Side-chain changes in a minibinder against an Algoriphagus nucleotidyltransferase domain

A glutamate projects from one helix of the target, offering hydrogen bonds among leucine, isoleucine and methionine neighbours. The target was a nucleotidyltransferase domain-containing protein from Algoriphagus, and an 88-residue minibinder was modelled across this helix and the adjoining strands and loops.

Target sequence: MSDKEEIVKGIVDMASRKYPKSELYLFGSQANGNSKALSDYDILVLLDLDKVPLAKEIAIMDDFYELELRTGAVISPIVYSKSYWNKTRKSTQLFEKISNDAIRIK

Starting binder sequence: MTLKERFLHRVRRSLPDLPEEEWRRMEEFADFLQRVLEENPGLSPSELIAFGLWLVARRYGLRAPRGPEDLDIPEGILAEIEAFFDAQ

This is the structural model for those sequences.
Amino acid sequence: MSDKEEIVKGIVDMASRKYPKSELYLFGSQANGNSKALSDYDILVLLDLDKVPLAKEIAIMDDFYELELRTGAVISPIVYSKSYWNKTRKSTQLFEKISNDAIRIK
Amino acid sequence: MTLKERFLHRVRRSLPDLPEEEWRRMEEFADFLQRVLEENPGLSPSELIAFGLWLVARRYGLRAPRGPEDLDIPEGILAEIEAFFDAQ
């Protein structure tokens, strides 16, 4: 069994090595209702880039997939540049949810 | 991994007991999502997967972390994807 704290530490350790200037937020339905969530951990990854190239997004998704394999947890990364997130996505429901409920983990 | 492979991995992890016939429908849907990405190179693969998973969640009574209001996908493309999914 993987402890939540151990899994979060693994995510932070990996991101600190590979994306040192990134910000990471843990969000999503950690407090479950009656229905099962599709993923155990939802991670917003904000990169210190003006634009996230497709190849970079894919590489980050692969890095998180390797963590899934090692931990057995379903980890769902969401990747944006910080500028795109703060300017273009500011009006979205996800932005509001993260602003209100997410935990910054890196 | 391809978009198709990532989508199917998530579906399998969340719905491990999906009947074979329904799994084949998911494979066809995953192929369709892959084509949408190829035809629309400005779209985020993670957002396309997220929308696909939202449709799965809706069908099978699961929760998804993002719905269509949280995604930067044109409404016409969302409608096309949903129509494909619902036709299965």

Nothing was measured in a laboratory: the structures were predicted, and each effect was judged from the computed interface. Each candidate was compared with its parent, the best design up to that point. All changes were made in the binder, and residues of the target are identified as such.

1. S46→T was predicted to be neutral. At the start of binder helix 3, serine had hydrogen-bonded to target E57 through both backbone and side chain. Threonine kept the side-chain bond and added packing against target E57 and M61, but lacked the backbone bond. Gain and loss may have cancelled, and the starting design remained the parent.

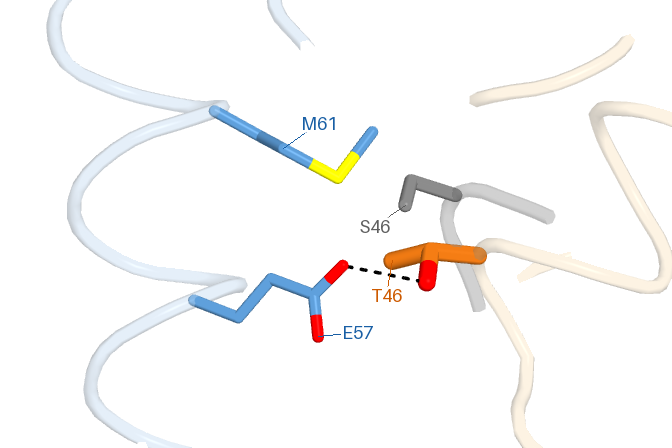
S46→T beside target E57 and M61, with the old side chain gray, the new one orange and target residues blue. The close-ups each come from a single predicted structure, whose polar contacts are dashed; the description keeps to bonds found in a majority of the models.

2. R66→F, in the binder loop after helix 3, was also predicted to be neutral. Arginine had lain against target I78 and L94, and phenylalanine reached target F27 as well. The ring suited this nonpolar patch chemically, but contacts shifted elsewhere, including the loss of the salt bridge from binder R10 to target E68. The change was not kept.

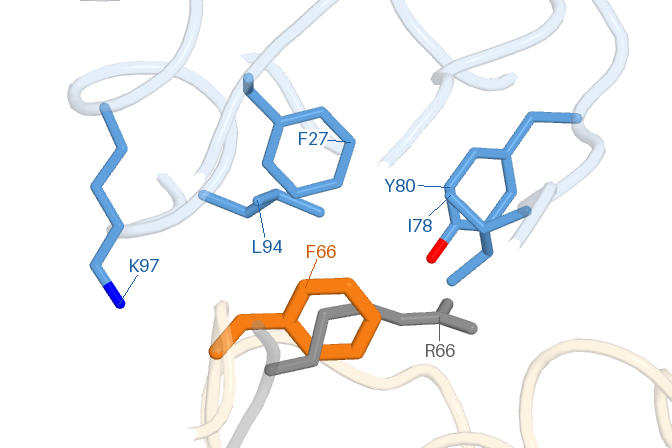
R66→F among target F27, I78, Y80, L94 and K97.

3. L62→W was predicted to be strongly deleterious. Leucine, in the same binder loop, had rested on K36 and L38 of a target loop. With tryptophan the binder could not be placed reliably, so there were no new contacts to interpret. The large indole may have fitted poorly against that loop.

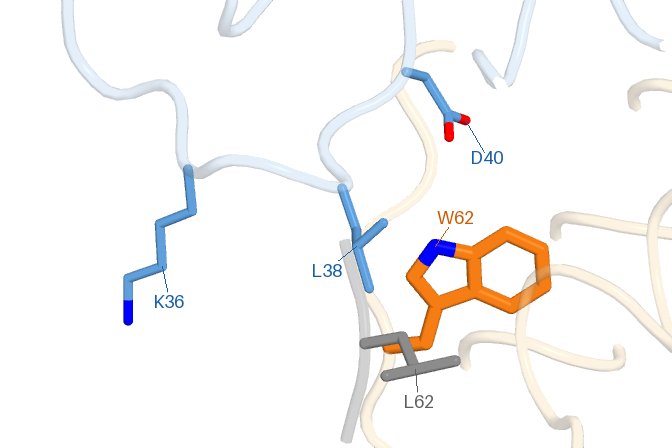
L62→W near target K36, L38 and D40.

4. For S46→K + R63→S, the prediction was strongly deleterious. Binder S46 had bonded to target E57, while the loop residue R63 had hydrogen-bonded to target S29 and S35 and lain against target N32 and A37. No dependable binding arrangement emerged. Separate polar sites had been altered together, so neither change could be blamed alone.

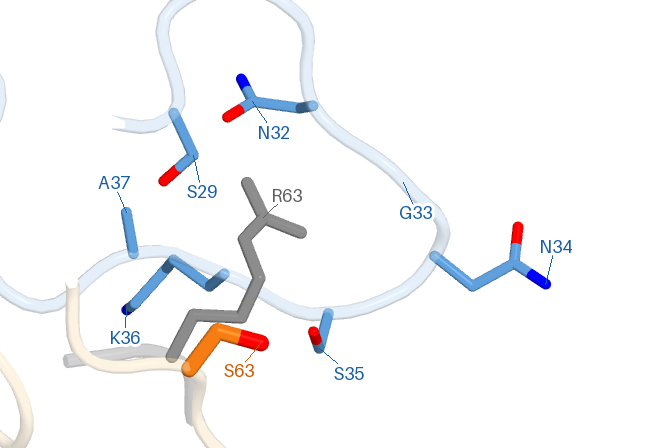
R63→S, with the variant laid onto the parent's pose, near target S29, N32, S35 and A37.

5. R10→Y + R63→F was predicted to be deleterious. From binder helix 1, R10 had formed a salt bridge with target E68, touched target V74 and bonded to the backbone of target I75. The candidate's placement was uncertain. Aromatic rings cannot reproduce arginine's charge or its spread of hydrogen-bond donors, which may have mattered at either position.

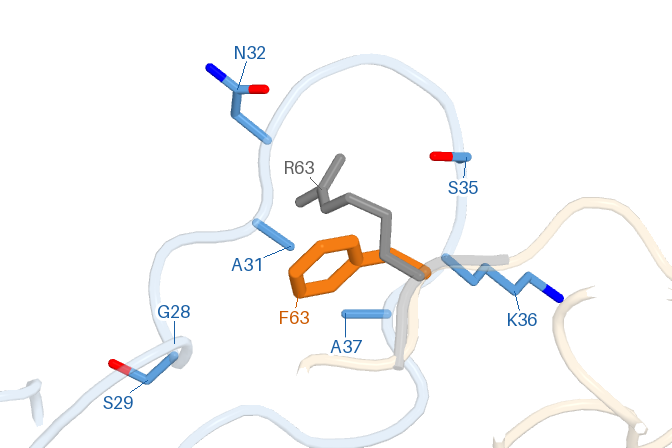
R63→F beside target S29, A31, N32, S35 and K36.

6. R66→L was predicted to be beneficial. Leucine retained arginine's packing on target I78 and L94 and added target F27, while binder R13 replaced R10 as the salt-bridge partner of target E68. Phenylalanine had reached the same patch without benefit, so nonpolar contact alone was an incomplete explanation; the smaller, branched side chain perhaps fitted more comfortably. This candidate became the parent.

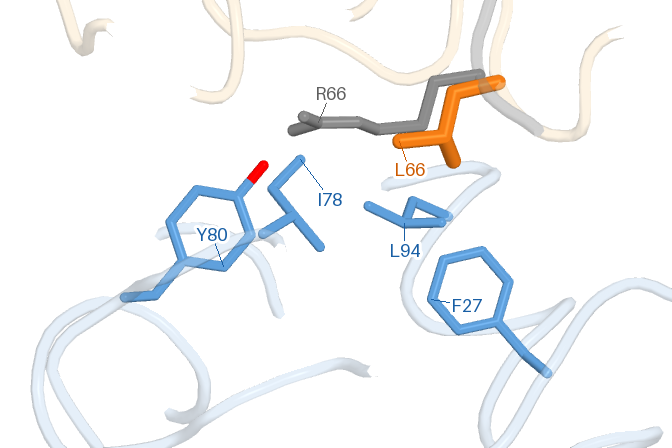
R66→L among target F27, I78, Y80 and L94.

7. The pair R13→T + L62→W was predicted to be deleterious. In binder helix 1, R13 had paired with target E68, bonded to the backbone of target G72 and covered target V74. Threonine only grazed that valine. Tryptophan made no persistent contact in place of leucine's packing, and the earlier result for L62→W alone suggested that it contributed to the decline.

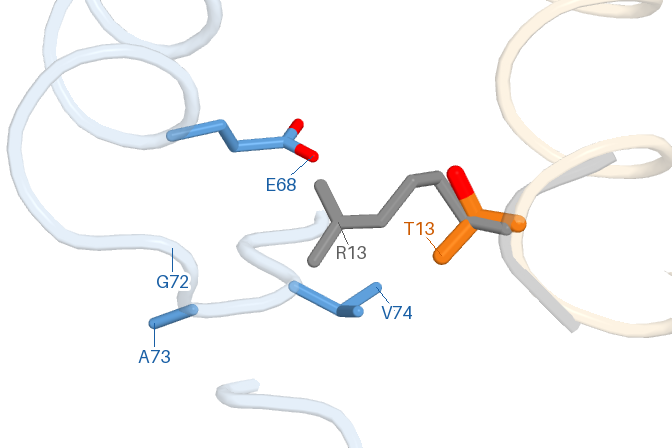
R13→T near target E68, G72, A73 and V74.

8. R6→M + L71→E was likewise predicted to be deleterious. Methionine in binder helix 1 still lay against target M61 and D62, but lost arginine's salt bridge to the aspartate and its bond to the backbone of target I58. Binder loop position 71 only brushed the target with either side chain. Lost polar bonds or the added carboxylate could have been responsible.

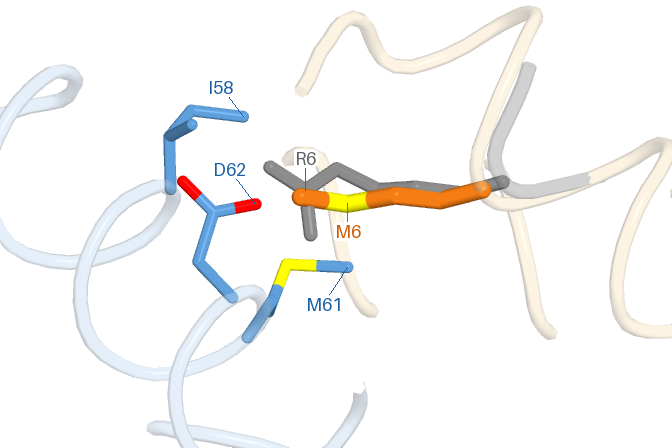
R6→M beside target I58, M61 and D62.

9. R6→H was predicted to be strongly beneficial. Histidine stayed against target M61 and exchanged the salt bridge with target D62 for a hydrogen bond. Binder H9 and R13 gained packing on target E68, as did binder P45 on target I58. A compact side chain that could still bond to the aspartate may have let helix 1 settle better. H6 joined L66 in the parent.

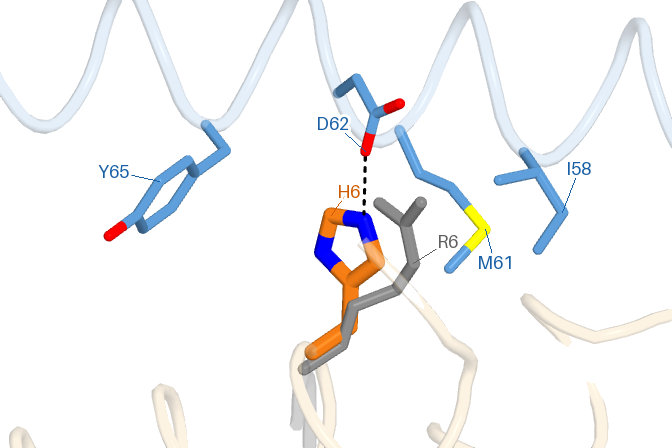
R6→H beside target I58, M61, D62 and Y65.

10. A strongly deleterious effect was predicted for L66→R + D72→L. The restored arginine bonded to target Y80, but gave up target F27 and L94 and brought its positive charge close to target R89. At binder loop position 72, leucine traded a hydrogen bond to target Y84 for packing on target Y84, T88 and R89. The reversal probably explained part of the loss, given the earlier advantage of L66.

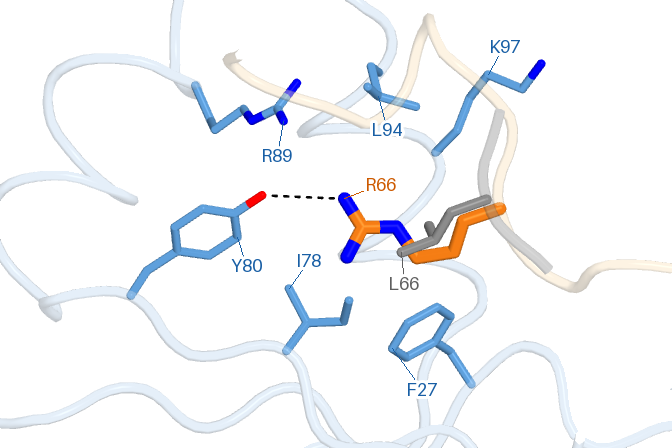
L66→R among target F27, I78, Y80, R89 and L94.

11. E47→Y was predicted to be strongly deleterious. In binder helix 3, both side chains lay against target I78 and Y80, but only glutamate hydrogen-bonded to that tyrosine. The backbone bond from binder D70 to target R89 also disappeared. Packing alone seemed insufficient here, where a carboxylate could accept a bond from the target's hydroxyl.

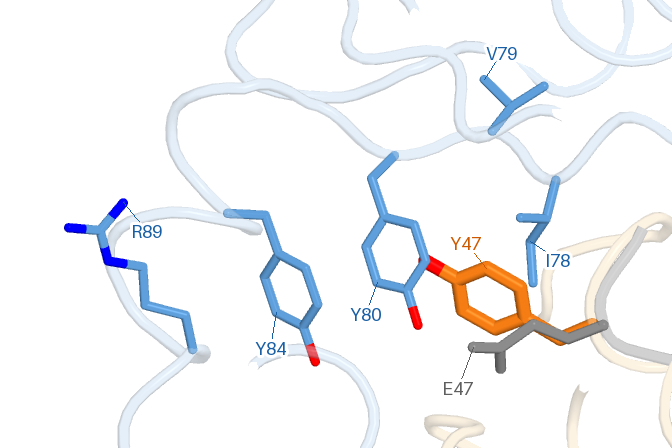
E47→Y near target I78, Y80, Y84 and R89.

12. With R63→T, the predicted effect was neutral, and the parent stood. Threonine preserved the backbone-to-backbone bonds with target K36 and L38, replacing arginine's contact with target A31 by a hydrogen bond to target N34. In this parent the main chain apparently did most of the work. The earlier serine and phenylalanine variants had carried other changes, so they had not established a need for arginine.

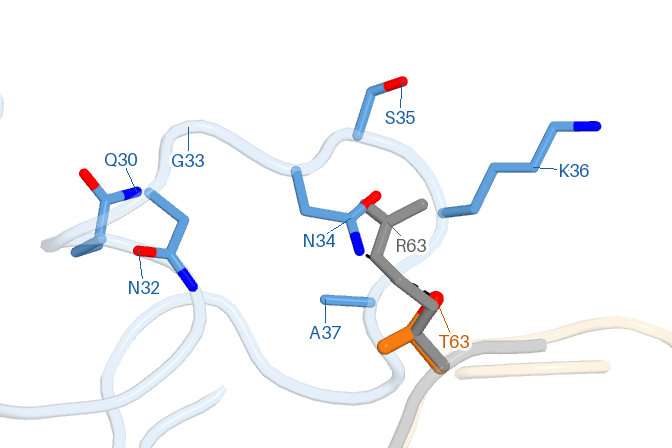
R63→T beside target N32, N34, S35 and K36.

13. D70→E was predicted to be neutral and was not retained. Either acid in this binder loop formed a salt bridge with target K97, touched target L94 and bonded through its backbone to target R89. The longer glutamate also reached target Q93, suggesting that the site tolerated extra length when the charge was conserved.

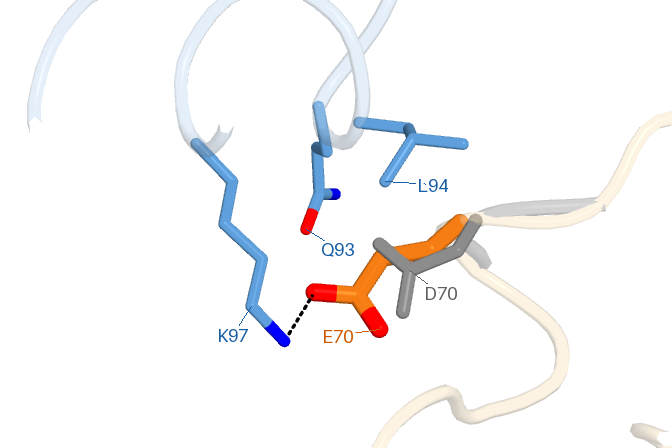
D70→E near target Q93, L94 and K97.

14. The prediction for L53→M was also neutral. Leucine in binder helix 3 had scarcely reached target L38, whereas methionine settled against it. Meanwhile, target E68 gained a salt bridge from binder R10 but lost packing from binder H9 and R13. These exchanges brought no net advantage, and leucine stayed.

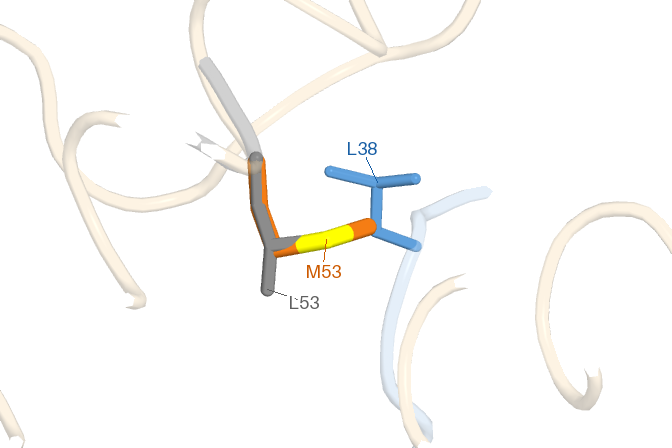
L53→M beside target L38.

15. P45→H + L71→E was predicted to be strongly deleterious. Just before binder helix 3, proline had nestled against target L54, E57, I58 and M61. Histidine gained a backbone bond to target E57 but lost target L54, while binder E71 remained marginal to the interface. Proline's rigid nonpolar ring may have been missed, although L71→E had appeared in another deleterious pair and could not be excluded.

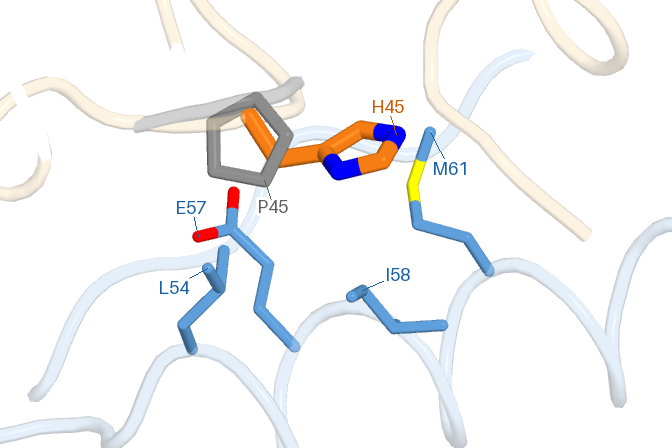
P45→H among target L54, E57, I58 and M61.

16. L3→K, early in binder helix 1, was predicted to be strongly deleterious. Lysine made fuller contact with target I58 than leucine had, yet binder R13 lost its salt bridge to target E68 and binder L37 left target L54. A charge in nonpolar surroundings may have disturbed the seating of the binder's helices; the local contact alone did not explain the result.

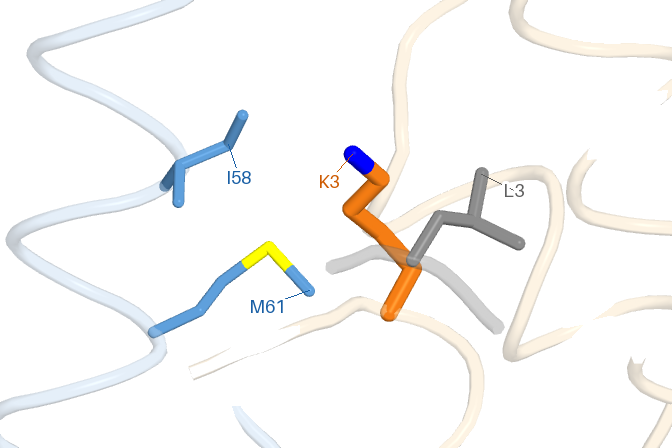
L3→K near target I58 and M61.

17. Together, L37→F + P45→D were predicted to be strongly deleterious. Phenylalanine in binder helix 2 kept leucine's contact with target L54. Aspartate, however, abandoned proline's packing on target L54, I58 and M61 and remained against target E57, another acid. Lost nonpolar contact and charge repulsion made position 45 the likelier cause, though it was not tested alone.

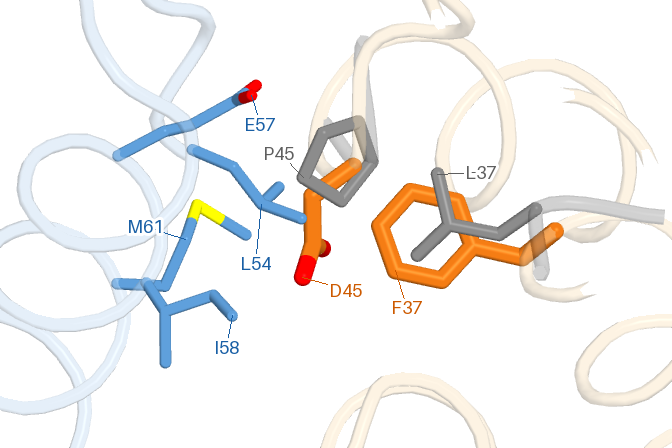
P45→D and L37→F beside target L54, E57, I58 and M61.

18. Q34→E was predicted to be neutral and was left behind. Neither the amide nor the acid at this position in binder helix 2 made lasting contact with the target, which probably explained why the added charge mattered so little.

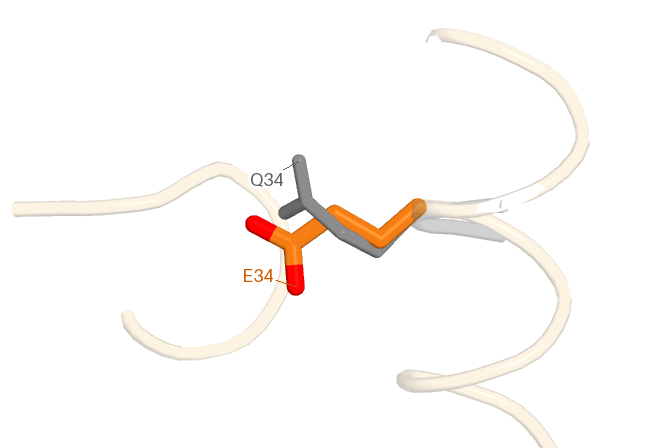
Q34→E, with no target residue close enough to be drawn.

19. S46→T + P65→S was predicted to be beneficial. Threonine kept serine's bonds to target E57 and the backbone of target V79, while extending its packing to target E57, M61 and P77. In the binder loop, proline had merely touched target D42; serine hydrogen-bonded to it and, through its backbone, to target K97. S46→T alone had been neutral in an earlier parent, so the gain could not be assigned to either change. Both were kept.

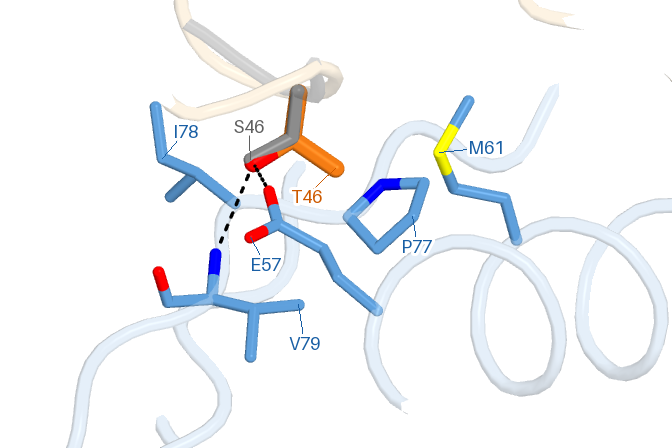
S46→T among target E57, M61, P77, I78 and V79.

Candidate 19 was the best design overall. It carried R6→H + S46→T + P65→S + R66→L and ranked far above the start, with a confidently predicted interface.

Final binder sequence: MTLKEHFLHRVRRSLPDLPEEEWRRMEEFADFLQRVLEENPGLSPTELIAFGLWLVARRYGLRASLGPEDLDIPEGILAEIEAFFDAQ

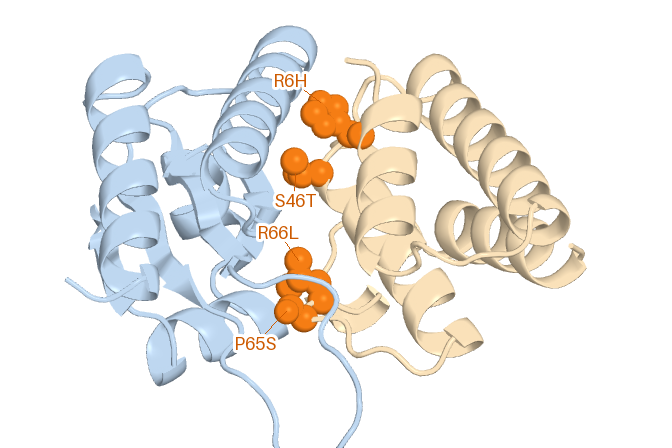
The whole final complex, with the target pale blue, the binder pale orange and side chains that differ from the start as orange spheres.

Along the target helix, the predictions favored compact side chains combining packing with hydrogen bonding: histidine at binder position 6 against target M61 and D62, and serine or threonine at binder position 46 against target E57. The best designs also kept binder P45 on the neighbouring nonpolar surface and binder R10 and R13 over target V74, with R13 reaching target E68. Evidence for those three binder positions came only from paired changes.

Across the strands and loops, the predictions favored leucine at binder position 66 for the patch of target F27, I78 and L94, and glutamate at binder position 47 for target Y80. Either acid served at binder position 70 opposite target K97, and arginine or threonine at binder position 63 preserved backbone pairing with target K36 and L38. Serine at binder position 65, facing target D42, was favored in combination with T46.

The clearest binder changes to avoid were lysine at position 3, tyrosine at 47 and tryptophan at 62. Replacing P45 or placing glutamate at 71 was suspect on less direct evidence. Extra contact alone did not reliably improve the predictions, which favored side chains matched to each part of the target in both size and polarity.